The target is a nuclear transport factor 2 family protein from Planctomycetota. Its binding site spans one face of a helix, the loop that follows, and several neighbouring strands.

Target sequence: MSTVTRRRWSLAAILCLGLLAAVSARGQSAADDAREQEVRDLIDRYFRTWSAQDIDRYGQCFAPQAVVQLVDAKGGLTTMPLGPFLRSQQEAQRRATAPMTETPESIAIRFDAKLAHALVYWKLVDGPRTEYGYDHFTFVRQDGKWRIAHLVFYAVSEAKPG

The binder is a nanobody (VHH) of 117 residues, starting from this sequence: QVQLAESGGGLVQPGGSLRLSCSASGGTDSILIMGWYRQAPGKQRELVASILFLPTDRTNYADSVKGRFTISRDNVEKRVYLEMNNLKPEDTAVYYCNAFAIDGDYWGQGTQVTVSS

Predicted starting complex, target first:
Amino acid sequence: MSTVTRRRWSLAAILCLGLLAAVSARGQSAADDAREQEVRDLIDRYFRTWSAQDIDRYGQCFAPQAVVQLVDAKGGLTTMPLGPFLRSQQEAQRRATAPMTETPESIAIRFDAKLAHALVYWKLVDGPRTEYGYDHFTFVRQDGKWRIAHLVFYAVSEAKPG
Amino acid sequence: QVQLAESGGGLVQPGGSLRLSCSASGGTDSILIMGWYRQAPGKQRELVASILFLPTDRTNYADSVKGRFTISRDNVEKRVYLEMNNLKPEDTAVYYCNAFAIDGDYWGQGTQVTVSS
Repeated sequence: MSTVTRRRWSLAAILCLGLLAAVSARGQSAADDAREQEVRDLIDRYFRTWSAQDIDRYGQCFAPQAVVQLVDAKGGLTTMPLGPFLRSQQEAQRRATAPMTETPESIAIRFDAKLAHALVYWKLVDGPRTEYGYDHFTFVRQDGKWRIAHLVFYAVSEAKPG
Repeated sequence: QVQLAESGGGLVQPGGSLRLSCSASGGTDSILIMGWYRQAPGKQRELVASILFLPTDRTNYADSVKGRFTISRDNVEKRVYLEMNNLKPEDTAVYYCNAFAIDGDYWGQGTQVTVSS
């Protein structure tokens, strides 16, 4: 039996297996890129709608059952359902006397079997003042869309250390 | 329910100073924002200053009072202060304490501030 025939079949099988593995890896990498991009788009919309003071669209970033928690300077924890939280943000907007912009300075996203999590370091510009803080997001997928199910956040008094 | 008690109003000459105080009681853990509004005769009530408690204290001021008024708070007793300096006749109004809580909006009875020669 010619070793050439087995070699040609083996090379063709290796190329076919290599092409199938490359297609599978490319397909899985594209799916991973797509879901990461969906979560990044949601985080971007969260910050853009907040900065635009569009509480209705800001609220649409959340699951209706979402819970928001805030950590104060003494480590005290305040917990709100989404409704009260959105009302507090709307009232803060009504009282604002200068434009405020909040932007994500860094975003770290992780996925597991069901959920996504993001740690976001943000910068708030409020007239001449600049504030920093951290948002901890847990995301769920509902009806084909990622939504915020839980947010824990706090502010820091200075820019993050290096 | 949240209850607010104001003090510190009065009569003062132009350029003078006053310090308003507002103490909150009843259900104060639910308070998210406190502030001061004022209403002059024949005018709409207007925001003077506010302080958001969470995640950290964030203050806002009407343009007409920036640099002259300072809002601050005492976390232990849920009391807010309005330090008013370089007072002008146009600052004459009834000043109302306000607390925005998870369950609704609460108002004090008001304290008169009169700036006159």

Residues are numbered sequentially along each chain, not by an antibody scheme. All structures here are computer models, and every effect on binding is predicted from them rather than measured.

At the start, the binder's CDR1 and CDR3 loops lie against target Met80 and the helix from Pro84 to Arg95, while CDR2 reaches the strands around target Leu70 and Phe153. Each mutant is made from the best design so far, called the reference, and compared with it.

## Mutant 1: Ser50Asn

Ser50Asn enlarges a small CDR2 residue that rests against target Arg95. Predicted binding is far weaker, and the starting design remains the reference. The mutant cannot be placed reliably on the target, so there are no new contacts to inspect. The position may depend on serine's particular size and hydroxyl group.

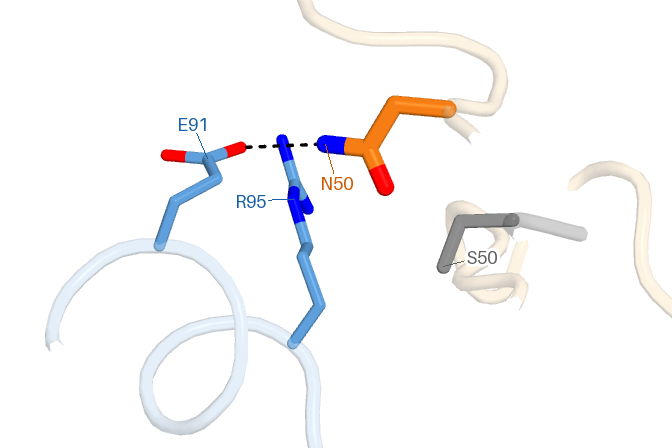
Ser50Asn beside target Glu91 and Arg95, with the old side chain gray, the new one orange and target residues blue. Only one of the repeated predictions is pictured each time, with dashes for its possible hydrogen bonds; the discussion ignores those that don't recur across predictions.

## Mutant 2: Arg58Lys

Binder Arg58, in CDR2, lies against target Met100, and Arg58Lys keeps its positive charge. Computed binding goes down, so arginine stays. No dependable model of the complex emerges, but the result suggests that charge alone is not enough: lysine lacks arginine's broad, flat guanidinium group.

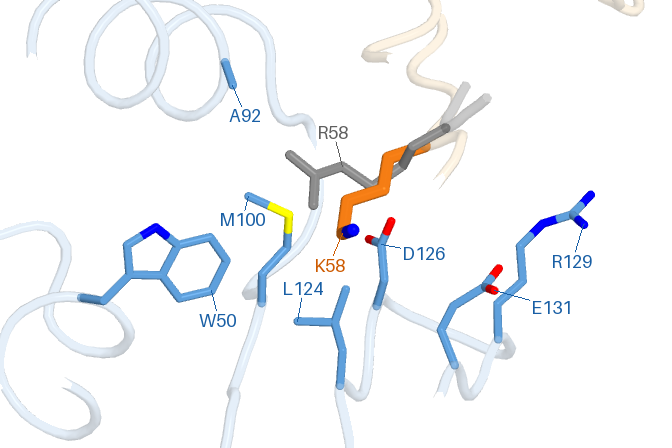
Arg58Lys among target residues including Met100, Leu124, Asp126 and Glu131.

## Mutant 3: Leu52Asn/Thr56Asn

Leu52Asn/Thr56Asn puts two amides into CDR2, where Leu52 has no consistent partner and Thr56 touches target Ala155. The pair is predicted to boost binding and becomes the reference.

Binder Asn52 grazes target Ala92, and Asn56 keeps the contact with target Ala155. Nearby, binder Arg58 gains a salt bridge to target Asp126. The changes may help by repositioning this neighbour, though neither can be credited alone.

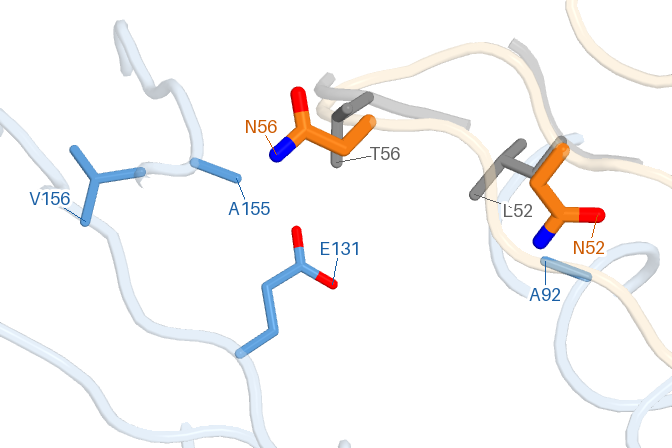
Leu52Asn and Thr56Asn with target Ala92, Glu131, Ala155 and Val156.

## Mutant 4: Ile102Leu

In CDR3, Ile102 sits against target Met80 and Pro84, and Ile102Leu moves the branch point of its side chain. Predicted affinity is lower, and the change is dropped.

Leucine reaches only target Met80. Binder Leu32 also loses target Met80 and binder Leu54 loses target Thr78, although binder Arg58 picks up target Leu124. In this background, a small difference in shape appears to shift packing across the interface.

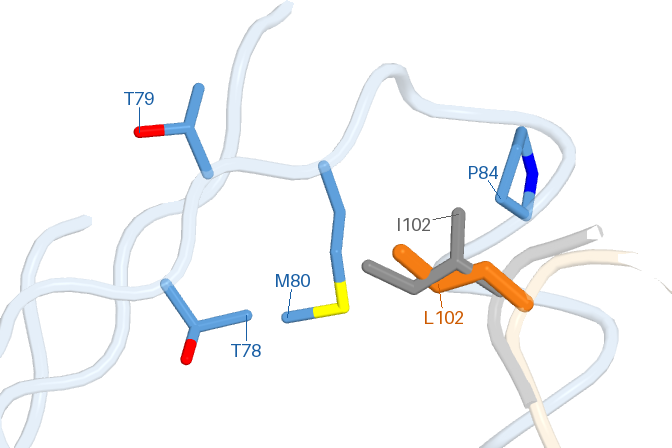
Ile102Leu next to target Thr78, Thr79, Met80 and Pro84.

## Mutant 5: Asn52Ser/Ile102Trp

Asn52Ser/Ile102Trp shortens the CDR2 residue that grazes target Ala92 and enlarges the CDR3 residue on target Met80 and Pro84. Computed binding goes down sharply, leaving the reference as it is. The binding geometry is uncertain. Tryptophan may be too bulky for this patch, but the serine could also contribute.

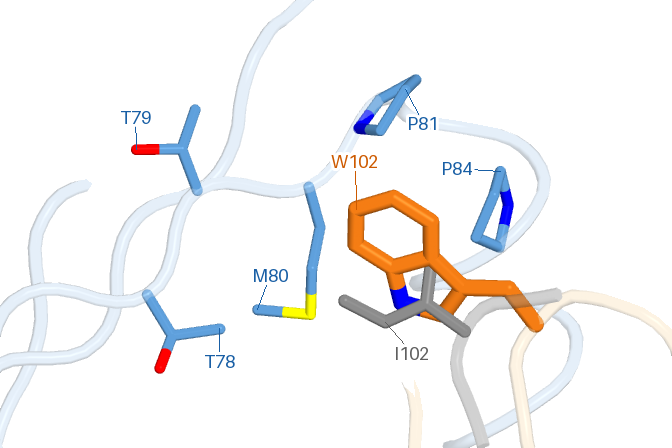
Ile102Trp with nearby target residues, including Met80, Pro81 and Pro84.

## Mutant 6: Asn98Asp

Binder Asn98, at the base of CDR3, forms a hydrogen bond with target Arg95. Asn98Asp adds a negative charge with almost no change in shape. Predicted binding is stronger, and this mutant is the new reference. The hydrogen bond becomes a salt bridge, which probably explains the gain: a side chain already within reach of the arginine now complements its charge.

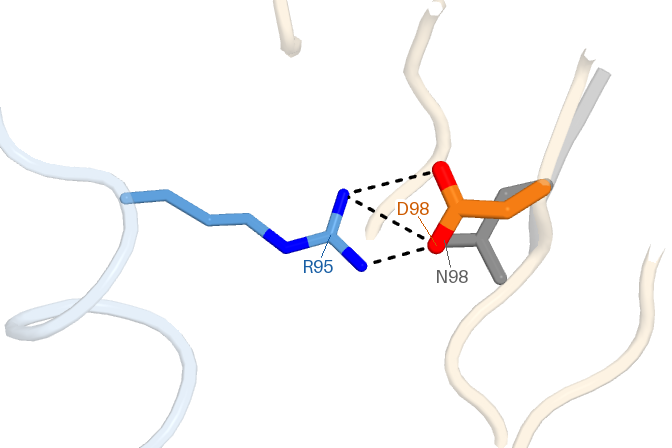
Asn98Asp facing target Arg95.

## Mutant 7: Leu32Asn/Asp98Asn

Leu32Asn/Asp98Asn makes the CDR1 residue on target Met80 polar and neutralizes the CDR3 partner of target Arg95. Predicted affinity is much lower, and neither change is kept. With no trustworthy placement of the binder, the cause is open. Undoing the previous gain plausibly adds to the cost of setting an amide against a hydrophobic methionine.

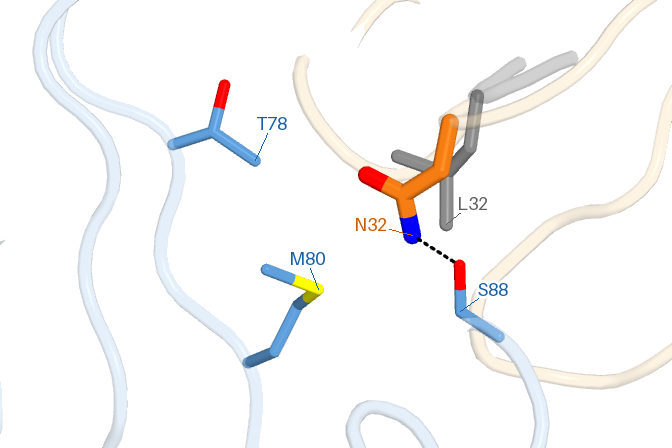
Leu32Asn near target Thr78, Met80 and Ser88.

## Mutant 8: Asp98Gly/Phe100Ile

Both changes in Asp98Gly/Phe100Ile fall in CDR3, where Asp98 pairs with target Arg95 and Phe100 covers target Arg87, Ser88 and Glu91. Together they are predicted to diminish binding greatly, so the reference stands.

The model finds no convincing bound arrangement. Glycine removes a charge and can loosen a backbone, while isoleucine offers the helix less surface than an aromatic ring. Either could be responsible.

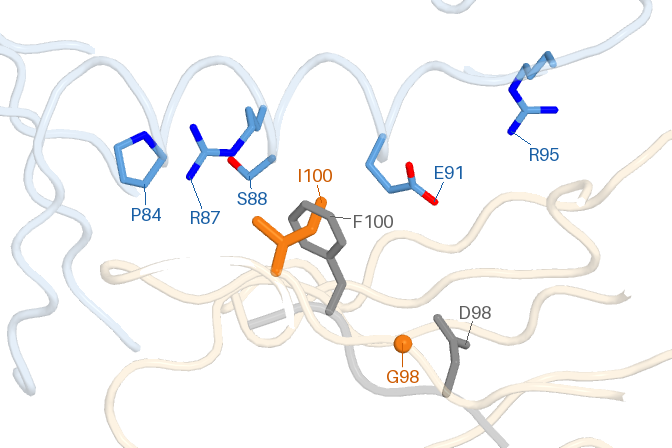
Asp98Gly and Phe100Ile along target Pro84, Arg87, Ser88, Glu91 and Arg95.

## Mutant 9: Leu32Phe/Ser50Ala

Leu32Phe/Ser50Ala enlarges the CDR1 residue on target Met80 and removes the hydroxyl from binder Ser50, which now only brushes target Arg95. Predicted binding is much weaker, and the mutant is set aside.

Binder Phe32 touches target Met80 and Ser88, and binder Ala50 sits against target Arg95. In CDR2, Pro55, Asn56 and Arg58 gain contacts with target Trp122, Glu131 and Leu124, respectively. However, binder Leu54 leaves target Asp72 and Thr78, and Arg58 loses its salt bridge to target Asp126. These losses may outweigh the added packing.

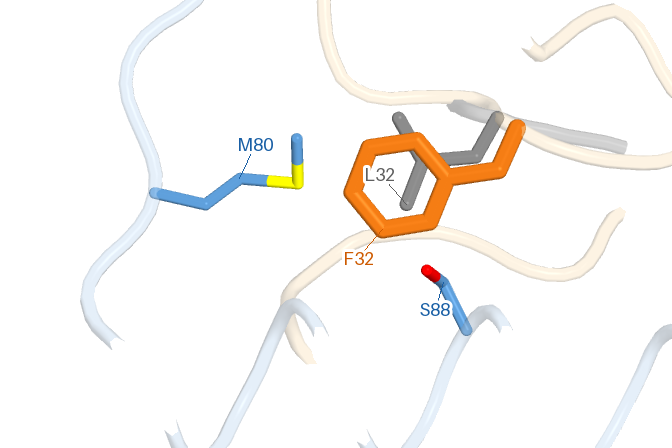
Leu32Phe beside target Met80 and Ser88.

## Mutant 10: Pro55Ala/Asp105Glu

Pro55Ala/Asp105Glu replaces a CDR2 proline that lies on target Phe153, Tyr154 and Ala155, and lengthens a CDR3 acid near the like-charged target Glu91. Computed binding goes up, and both changes enter the reference.

Binder Glu105 remains near target Glu91 but also forms a salt bridge with target Arg95. Binder Ala55 only skims target Glu131, while binder Leu54 trades target Asp72 and Thr78 for Met80. Glutamate's longer reach is a plausible source of the gain, but so is a rearranged CDR2.

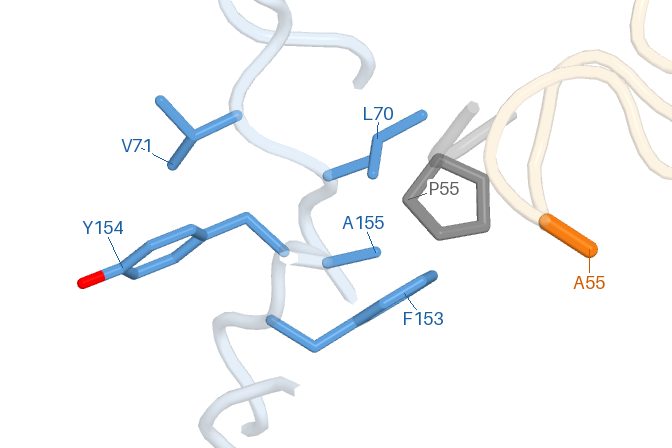
Pro55Ala with target Leu70, Val71, Phe153, Tyr154 and Ala155.

## Mutant 11: Met34Thr/Leu54Ile

Met34Thr/Leu54Ile alters a CDR1 residue in marginal contact with target Arg95 and the CDR2 residue on target Leu70 and Met80. Predicted affinity is about the same, so the reference is retained. Both new side chains keep the old contacts, which suggests that this hydrophobic patch accepts either leucine or isoleucine.

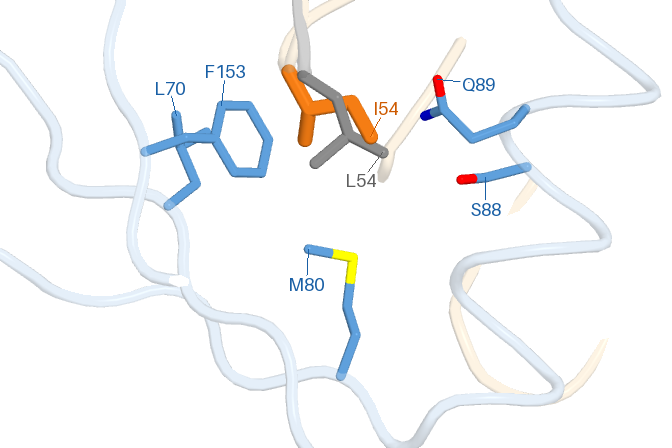
Leu54Ile among target residues including Leu70, Met80 and Phe153.

## Mutant 12: Ser50Lys/Phe100Val

Binder Ser50 lightly touches target Arg95, and binder Phe100 spans target Arg87, Ser88 and Glu91. With Ser50Lys/Phe100Val, computed binding goes down steeply, and both changes are discarded. The complex is too uncertain to read contacts from. A long, positive lysine may crowd or repel the arginine, and valine may be too small to replace the ring.

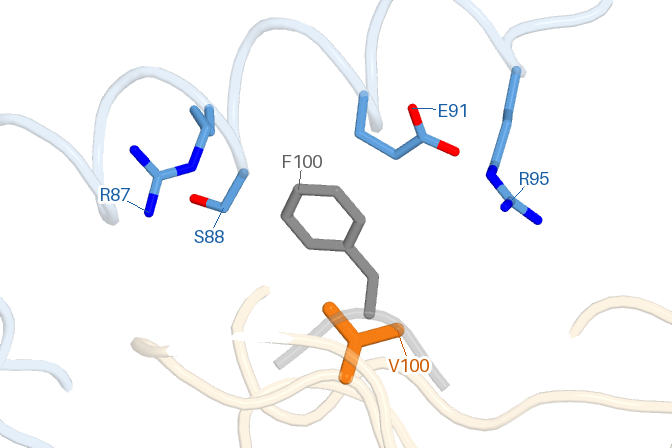
Phe100Val near target Arg87, Ser88, Glu91 and Arg95.

## Mutant 13: Asp98Asn/Ile102Leu

Asp98Asn/Ile102Leu revisits two CDR3 positions, the acid paired with target Arg95 and the isoleucine on target Met80 and Pro84. Predicted binding is essentially unchanged, and the reference stays.

Binder Asn98 hydrogen-bonds to the arginine, and this time Leu102 holds both hydrophobic contacts. Each residue was the less favored option earlier, so the background seems to matter. Binder Glu105 may now supply enough negative charge to make the aspartate less important.

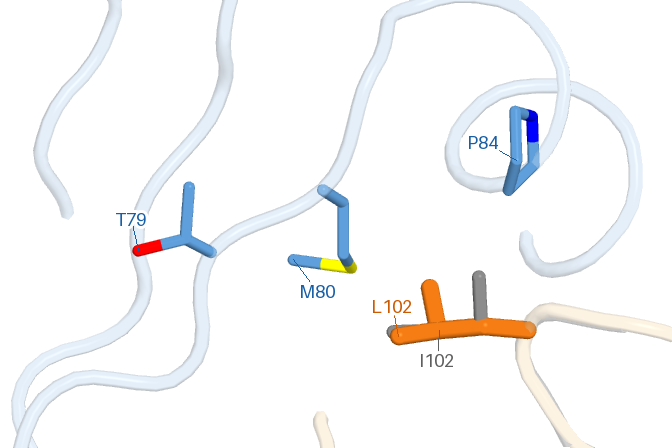
Ile102Leu beside target Thr79, Met80 and Pro84.

## Mutant 14: Ile33Tyr/Ser50Asp

Ile33Tyr/Ser50Asp enlarges the CDR1 residue resting on target Glu91, Ala92 and Arg95, and turns the CDR2 serine at the edge of that arginine into an acid. Predicted affinity is far lower, so neither change carries forward.

Binder Tyr33 keeps the old contacts and hydrogen-bonds to the backbone of target Ser88, while binder Asp50 forms a salt bridge with target Arg95. Binder Thr59 gains a backbone hydrogen bond to target Arg129. Binder Asn60 swaps its packing on target Arg95 for hydrogen bonds to that residue's backbone and to target Thr97, and binder Arg58 leaves target Met100.

These contacts do not explain so large a drop. Strain or the cost of burying polar groups may offset the new bonds.

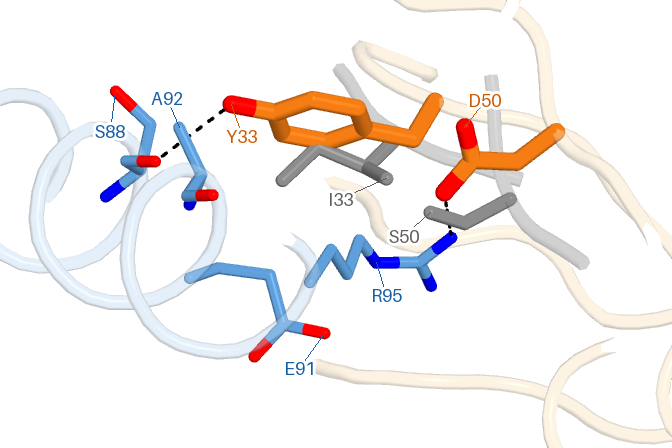
Ile33Tyr and Ser50Asp with target Ser88, Glu91, Ala92 and Arg95.

## Mutant 15: Ile33Thr/Leu54Gln

Ile33Thr/Leu54Gln makes two hydrophobic binder residues polar: one on target Glu91, Ala92 and Arg95, the other on target Leu70 and Met80. The combination is predicted to diminish binding severely and is not adopted. It yields no reliable bound structure, perhaps because nonpolar packing suffers on the helix and the strands at once.

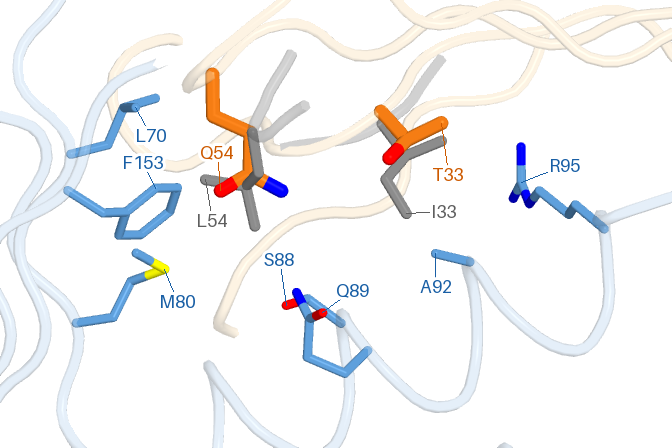
Ile33Thr and Leu54Gln, laid onto the earlier design's pose, near target Leu70, Met80, Ala92 and Arg95.

## Mutant 16: Ser30Gly

Ser30Gly removes a CDR1 side chain that has no lasting contact with the target. Computed binding holds about level, and serine is kept. Glycine finds no partner either. Binder Arg58 is no longer close to the like-charged target Arg129, but this brings no evident benefit.

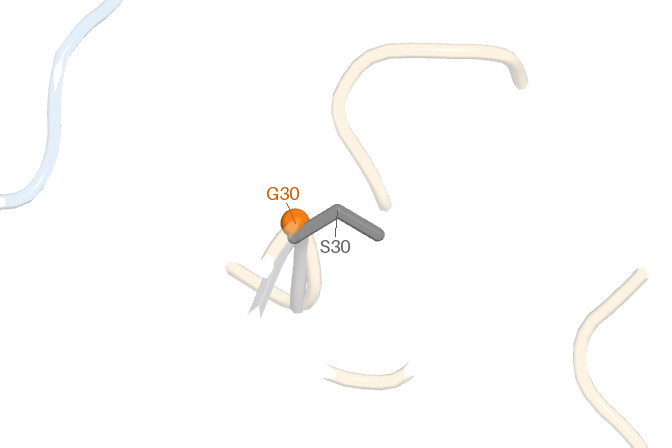
Ser30Gly, with no target residue close enough to be drawn.

## The final design

The best design overall is mutant 10, which carries Leu52Asn/Pro55Ala/Thr56Asn/Asn98Asp/Asp105Glu. Its predicted binding is far stronger than that of the starting design, and its interface is modelled with confidence.

Final sequence: QVQLAESGGGLVQPGGSLRLSCSASGGTDSILIMGWYRQAPGKQRELVASINFLANDRTNYADSVKGRFTISRDNVEKRVYLEMNNLKPEDTAVYYCDAFAIDGEYWGQGTQVTVSS

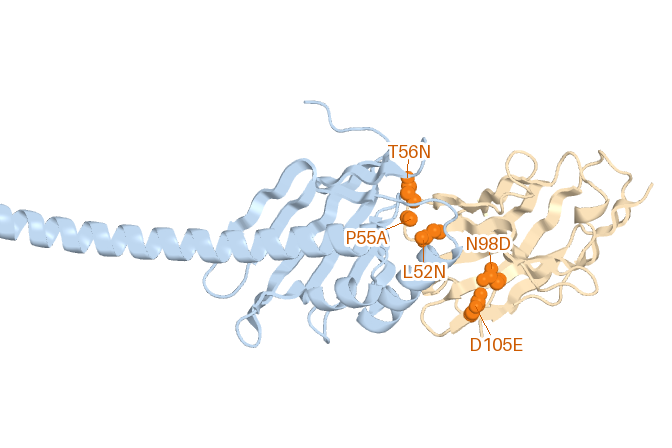
The whole final complex, with the target pale blue, the binder pale orange and side chains that differ from the start as orange spheres.

## What this target wants

The predictions favor acidic side chains that reach target Arg95 from binder positions 98 and 105, although asparagine at 98 appears tolerable in the final background. Binder Ile33, Leu47 and Asn60 pack around the same arginine, and framework Tyr37 hydrogen-bonds to the adjacent target Arg94.

They also favor hydrophobic cover for the helix and nearby strands. Binder Phe100 lays its ring over target Arg87, Ser88 and Glu91. The binder's aliphatic Leu32, Leu54 and Ile102 surround target Met80, with the last two extending to target Leu70 and Pro84.

In CDR2, the models prefer arginine to lysine at position 58, where it touches target Met100 and forms salt bridges with target Asp126 and Glu131. The amide of binder Asn56 adds a hydrogen bond to that glutamate.

The predictions argue for keeping binder Ser50, since every mutant that replaces it has far lower computed affinity, even when it gains a salt bridge. They also discourage polar residues at binder positions 32, 33 and 54, aromatic ones at 32, 33 and 102, and smaller ones at 100. Apart from Ser50Asn, these warnings come from paired changes, so the share of each individual change remains uncertain.